Side-chain swaps in a nanobody designed against a Bradyrhizobium NUDIX hydrolase

A glutamate on a helix of this Bradyrhizobium NUDIX hydrolase accepts hydrogen bonds from three side chains of the starting binder, a 117-residue nanobody. Alanine, isoleucine and tyrosine form a largely nonpolar patch on the same helix, flanked by strands and loops. All structures and outcomes here are computed from predicted interfaces, not measured.

Target sequence: MKHKQFAALPFRIEAAELSILLITTRRKRRWSVPKGSPMLRKRAHRVAAIEAYEEAGLRGKISRQALGRFKHRKRKGKRKIPCEVKLYPLKVTKQHGRFPERGQRKLVWVSASEAARRVHHPELRRLIQGFSRQQRKRS

Starting nanobody: QLQLVESGGGLVQAGGSLRLSCTASGSSYFMGWFRQGPGKEREFVAYIQIFGGRTYYADSVKGRFTISRDNAKNTLYLQMNSLKSEDTAVYYCAAYLFEDDELSPVWGKGTRVTVSS

A model of the two together, with the target as the first chain:
Amino acid sequence: MKHKQFAALPFRIEAAELSILLITTRRKRRWSVPKGSPMLRKRAHRVAAIEAYEEAGLRGKISRQALGRFKHRKRKGKRKIPCEVKLYPLKVTKQHGRFPERGQRKLVWVSASEAARRVHHPELRRLIQGFSRQQRKRS
Amino acid sequence: QLQLVESGGGLVQAGGSLRLSCTASGSSYFMGWFRQGPGKEREFVAYIQIFGGRTYYADSVKGRFTISRDNAKNTLYLQMNSLKSEDTAVYYCAAYLFEDDELSPVWGKGTRVTVSS
């Protein structure tokens, strides 16, 4: 049975430049995005927004429409479970310097191309690349 | 409209204890305590998820402060032990709600805590 998670792709557009915020994972310190497990009676996109606040101190407008999904295997005790992550764009309006998980992860704002280069998961890379193309067409 | 009412602030000697309360008139995703010292920006102190009960603390208060919630009374607590002069601040209760799919805080009026030497 697949475990589900919901993630935010935090972005900002300044002077027509698209930036993506990445965070490191705790154990392997790989570049990724804020994500978490389902919450009782909460919509998936809102879970993603909550996790972005808790893990990265971000608030903003979360999209109801997912960009897509990426897969990974999550360690749970001695087992690895298949996990599917739905990714939602978060247009960041506020970045707090102090927040629940402050200091547990590195955070970086980078260009969309650099974000795609840094992330560990190939499927996440493709989602970032696709999002970047969508934003250029909107301009 | 969600309303938050803080109480329990006051003057206390260094090393002492104080318990803050915050009663909410409605539901939220999570609640927390923030504080603002003289000439400083409002800073995170502690927060609790309403479902699951997961808690978080600023490094400066870990081991001294405990956040908790009474769901039946819809009341948030902050037990503050081993108080220091640098804990002097106005303490704000916060609740987080979504408005138009944007996570936004609702703040209480605050309760003043003064820690004397």

Numbering is sequential along each chain, not by antibody convention. Each round applies swaps to the parent sequence, the best binder so far.

Round 1 combines Q49->N, L103->R and P105->Y, and predicted binding moves sharply downward. In the parent, Q49 hydrogen-bonds to target E54, L103 rests on target Y53, and both L103 and P105 contact target R59. The variant cannot be placed reliably, so no single swap can be blamed.

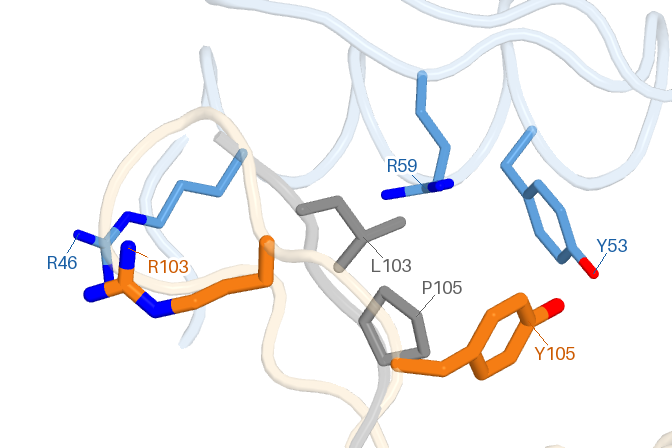
L103->R and P105->Y overlaid on the parent pose near target R46, Y53 and R59, with old side chains gray, new ones orange and target residues blue. Only one of the repeated predictions is pictured each time, with dashes for its possible hydrogen bonds; the description keeps to bonds found in a majority of the models.

After Y47->R in round 2, the modelled interface is plausibly less stable. The tyrosine hydrogen-bonds to target E54 and lies against E54 and P100. Arginine forms a salt bridge with E54 but leaves P100, suggesting that charge pairing does not make up for the ring's packing.

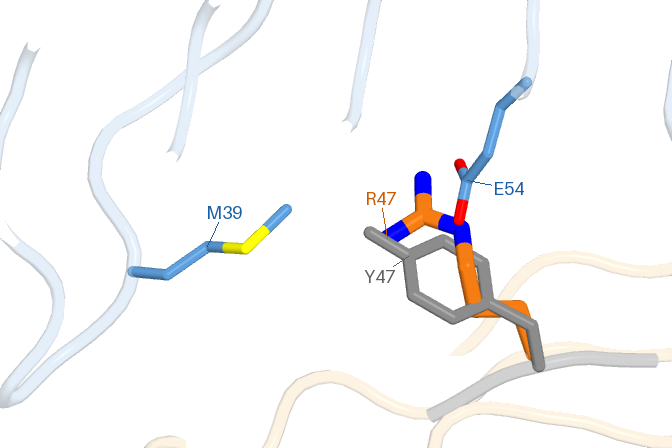
Y47->R near target M39 and E54, with the parent overlaid on the new pose.

Under Y56->E in round 3, the interface is expected to become weaker. Tyrosine hydrogen-bonds to target E54 and E101, whereas glutamate bonds to target Q104 and puts a negative charge beside E101. Repulsion and the lost bonds probably both contribute.

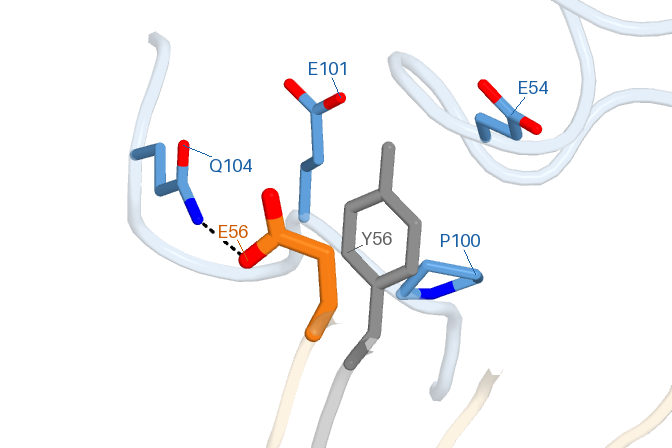
Y56->E with target E54, P100, E101 and Q104.

For F98->Q in round 4, the predicted outcome is a large loss of affinity. Binder F98 lies across R46, A49 and I50 of the target helix, and with glutamine no dependable bound structure emerges. This patch appears to need a hydrophobic cover that a polar amide cannot supply.

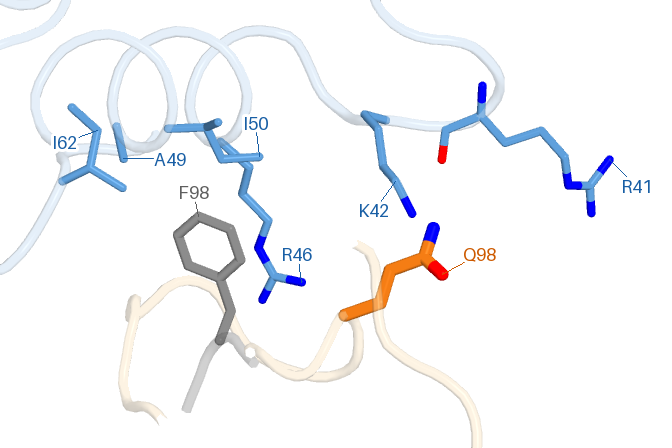
F98->Q overlaid on the parent pose near target R41, K42, R46, A49, I50 and I62.

With Y56->H, F98->E and E102->L present in round 5, the binder's hold is predicted to loosen greatly. The swaps replace the tyrosine at target E54, the ring on the helix and the glutamate bonded to target T93. The new geometry is uncertain, although charge on the nonpolar patch is one possible cause.

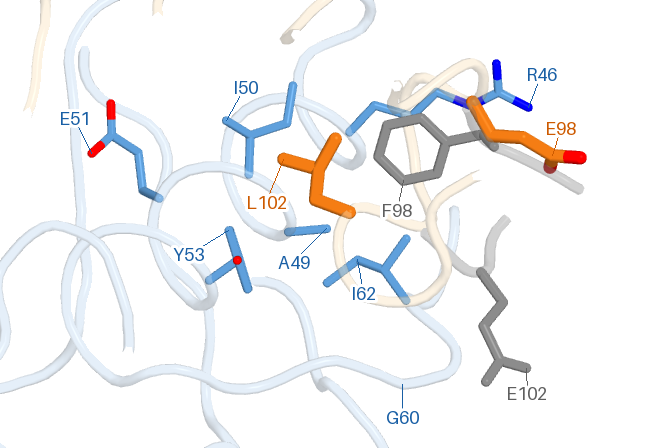
E102->L and F98->E overlaid on the parent pose near target R46, A49, I50, E51, Y53, G60 and I62.

Relative to the parent sequence, F98->D, D101->L and P105->A in round 6 make the computed interaction much weaker. The ring again goes, as does the carboxylate of binder D101, which pairs with target H45 and R46. No trustworthy complex results, and the separate costs are unknown.

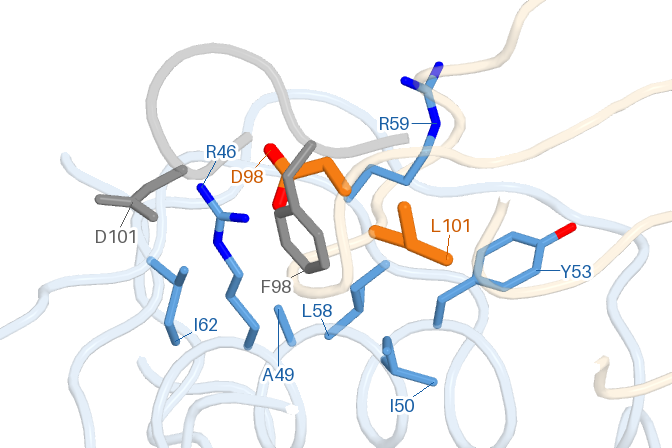
D101->L and F98->D overlaid on the parent pose near target R46, A49, I50, Y53, L58, R59 and I62.

Round 7 introduces Y47->K, and the direction of predicted binding is steeply downward. Like arginine, lysine gains a salt bridge to target E54 and gives up target P100. It also loses the packing against E54, while binder Q49 and Y56 lose their hydrogen bonds to that glutamate, which may explain the greater cost.

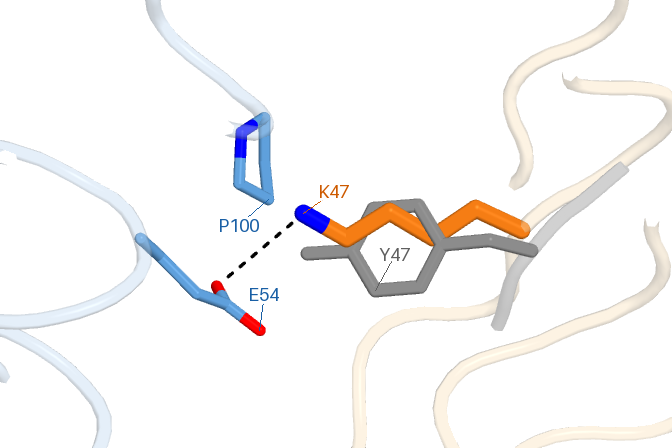
Y47->K near target E54 and P100, with the parent overlaid on the new pose.

After F51->Y, E102->D and P105->D in round 8, the modelled interface is plausibly less stable. Binder Y51 only grazes target K42, where phenylalanine sits closely, and the shorter D102 lacks the bond to target T93. A new salt bridge from binder D105 to target R59 apparently fails to compensate.

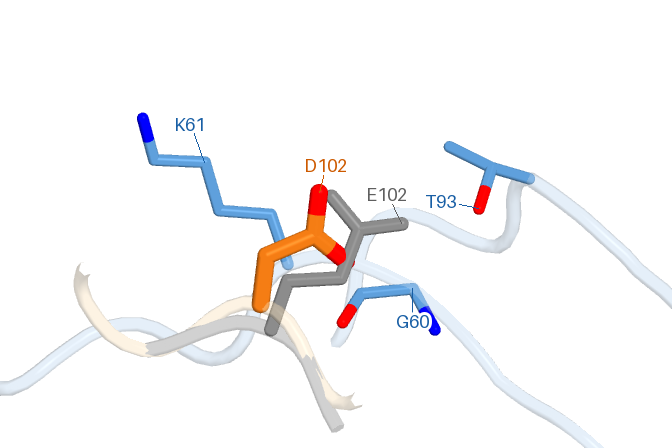
E102->D with target G60, K61 and T93.

Under Y47->Q, F98->Q and L103->E in round 9, the interface is expected to become far weaker. Polar groups replace side chains that cover target P100, I50 and Y53, respectively, and the binder's position is unresolved. Round 4 suggests that F98->Q alone could account for this.

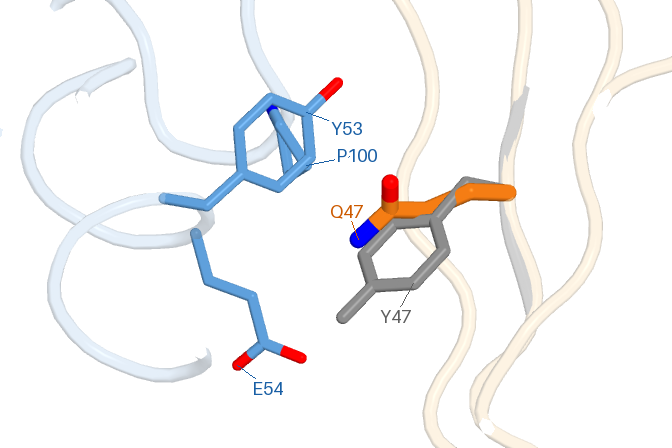
Y47->Q overlaid on the parent pose near target Y53, E54 and P100.

For Q49->N alone in round 10, the predicted outcome is a large gain of affinity. Asparagine keeps the hydrogen bond to target E54 and now also nestles against it. Binder F30 and F51 gain packing with target K42 and M39, respectively, while Y29 and Y56 each lose some. Being one methylene shorter, the amide may let its neighbors settle more closely. This variant becomes the parent sequence, and it implies that round 1 suffers from one or both of its other swaps.

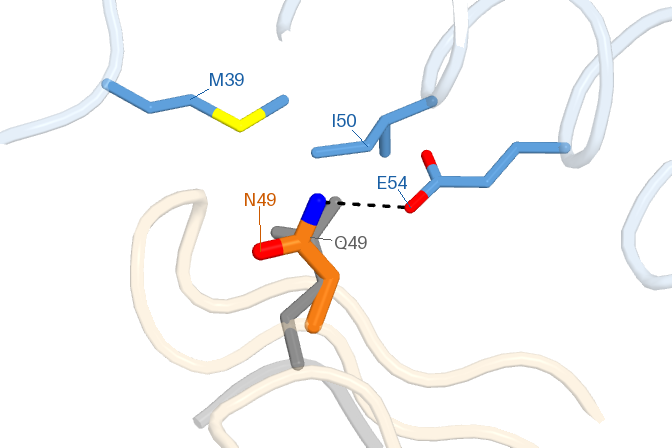
Q49->N with target M39, I50 and E54.

With E102->L present in round 11, the binder's hold is predicted to loosen considerably. Glutamate lies on target G60 and bonds to T93, whereas leucine makes only a backbone hydrogen bond to target R59. Binder F98 also slips from target R46 and A49 toward Y53, so the glutamate may help position the whole loop.

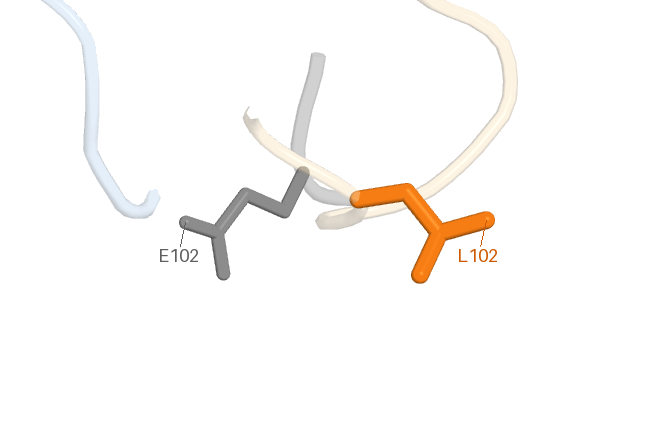
E102->L, with the parent overlaid on the new pose.

Relative to the parent sequence, F98->W in round 12 makes the computed interaction much weaker. Both rings touch target R46, A49 and I50, so the contacts do not explain the loss. The bulkier indole may simply fit less well.

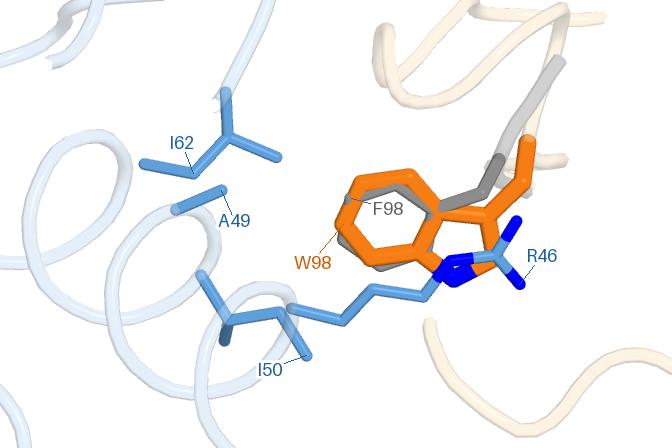
F98->W with target R46, A49, I50 and I62.

Round 13 combines N49->P, R54->Y and L103->V, and predicted binding falls steeply. Proline lacks the amide that bonds to target E54, tyrosine cannot replace binder R54's salt bridges to target E51 and E54, and valine has less reach toward target Y53. Without a reliable bound structure, these remain possible causes only.

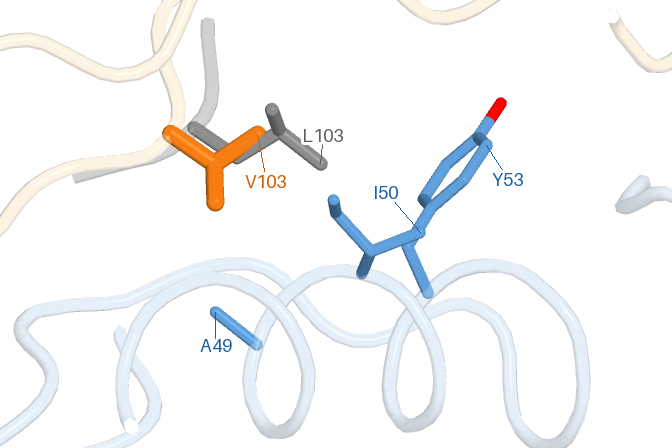
L103->V with target A49, I50 and Y53.

After Y47->H, D101->T and S104->T in round 14, the modelled interface is plausibly far less stable. Binder H47 retains target P100 but loses Y53 and E54. Binder T101 keeps its backbone bond to target I62, but not the bond to H45 or the salt bridges to R46 and R64. Position 104 only skims target R59 either way, making the other two swaps likelier causes.

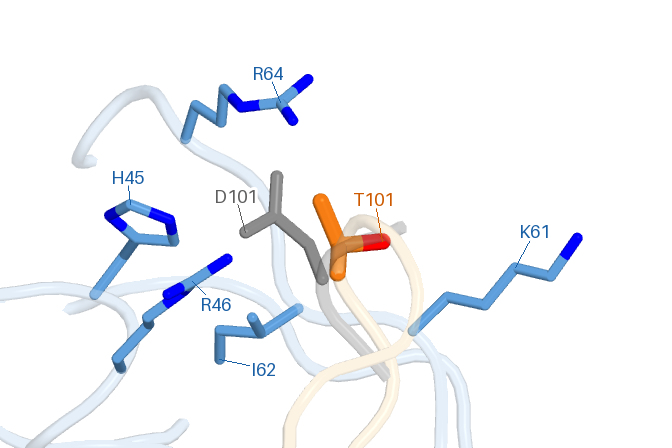
D101->T with target H45, R46, K61, I62 and R64.

Under F30->G, N49->S and R54->K in round 15, the interface is expected to become neither stronger nor weaker. The binder loses F30's packing, N49's hydrogen bond and R54's salt bridges, and its new lysine sits near the like-charged target R26. Binder Y29, however, settles against target K42, R46 and I50, perhaps offsetting those losses. The parent sequence is retained.

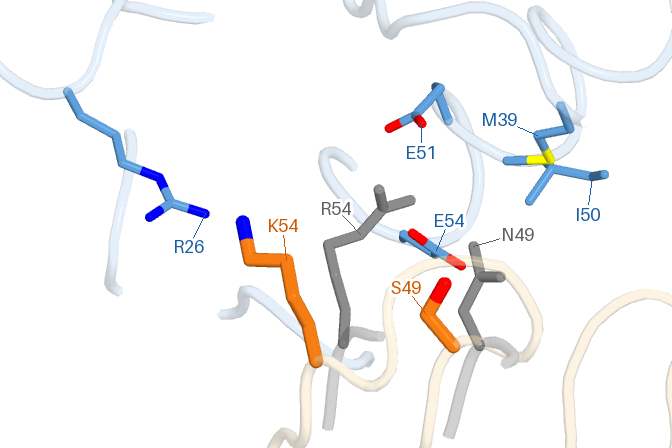
R54->K and N49->S with target R26, M39, I50, E51 and E54.

For Y47->T, F51->R and S104->T in round 16, the predicted outcome is a gain of affinity. The binder shifts, with T47 lying against target F99 and P100, away from Y53 and E54. Binder R51 trades packing on target M39, L40 and K42 for a salt bridge to target E51, while T104 stays peripheral. Binder F30 loses its packing, but Y29 now meets target I50, Y53 and E54 and hydrogen-bonds to the last, seemingly inheriting the role of Y47. No swap can be credited alone, and all three join N49 in the new parent sequence.

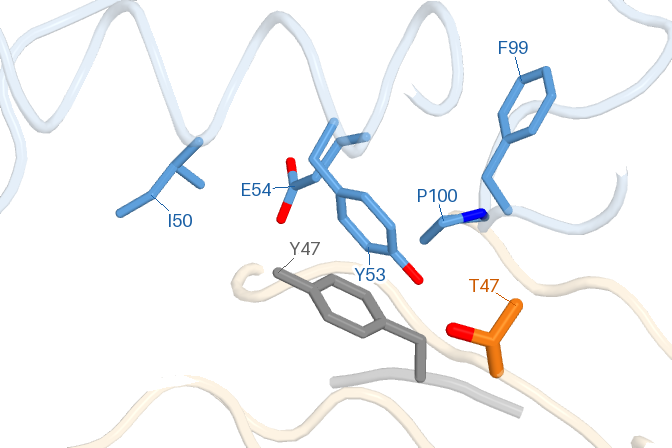
Y47->T with target I50, Y53, E54, F99 and P100.

With Y56->F present in round 17, the binder's hold is predicted to stay about the same. Both rings lie against target R98, P100 and R102, so the hydroxyl's bond to R102 seems to add little in this orientation. The swap is not carried forward.

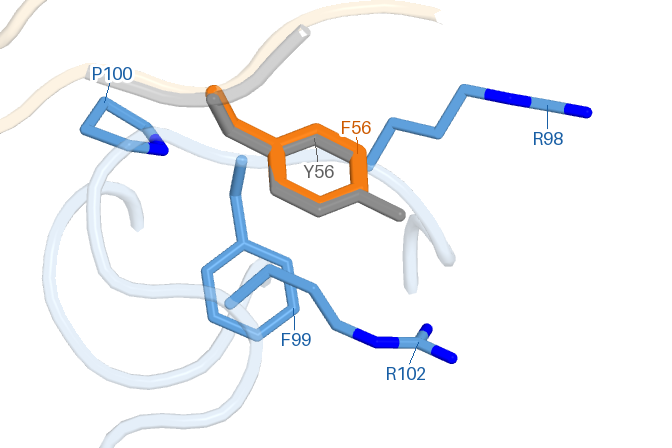
Y56->F with target R98, F99, P100 and R102.

Relative to the parent sequence, Y96->I in round 18 makes the computed interaction weaker. Isoleucine still touches target Y53 but loses target R59 and the hydrogen bond to target H96. New packing by binder E102, L103 and P105 apparently cannot replace the tyrosine's reach and hydroxyl.

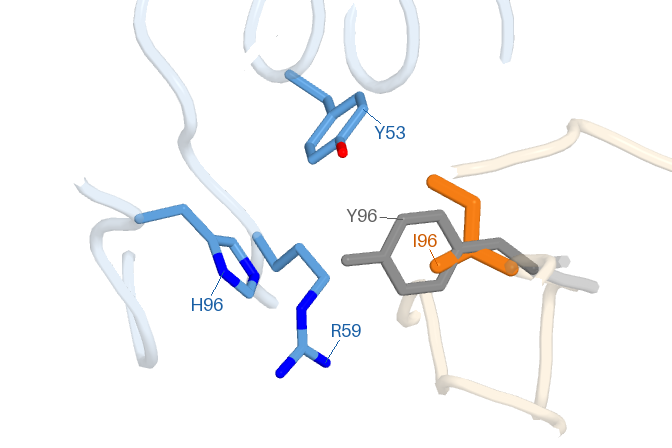
Y96->I with target Y53, R59 and H96.

The best design overall comes from round 16. It carries Y47->T, Q49->N, F51->R and S104->T, has a confidently modelled interface, and is predicted to bind far better than the start.

Final sequence: QLQLVESGGGLVQAGGSLRLSCTASGSSYFMGWFRQGPGKEREFVATINIRGGRTYYADSVKGRFTISRDNAKNTLYLQMNSLKSEDTAVYYCAAYLFEDDELTPVWGKGTRVTVSS

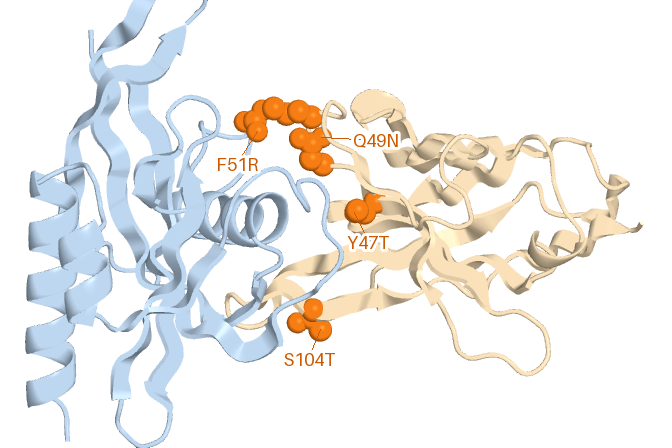
The final complex, with the target pale blue, the binder pale orange and side chains that differ from the start as orange spheres.

The predictions favor a binder that covers the target helix with well-fitted rings and secures its edges with polar contacts. Binder position 98 prefers phenylalanine over target R46, A49 and I50, and position 96 prefers tyrosine spanning target Y53, R59 and H96. Glutamate at 102 reaches target T93, and aspartate at 101 suits target H45, R46 and R64, though it is changed only in combinations. Asparagine is favored over glutamine at 49, beside target E54, and either tyrosine or phenylalanine serves at 56. Threonine at 47 and arginine at 51 are supported only together with threonine at 104. The predictions disfavor polar or larger residues at 98, leucine at 102, isoleucine at 96 and, at least in the starting orientation, glutamate at 56 or a long basic side chain at 47.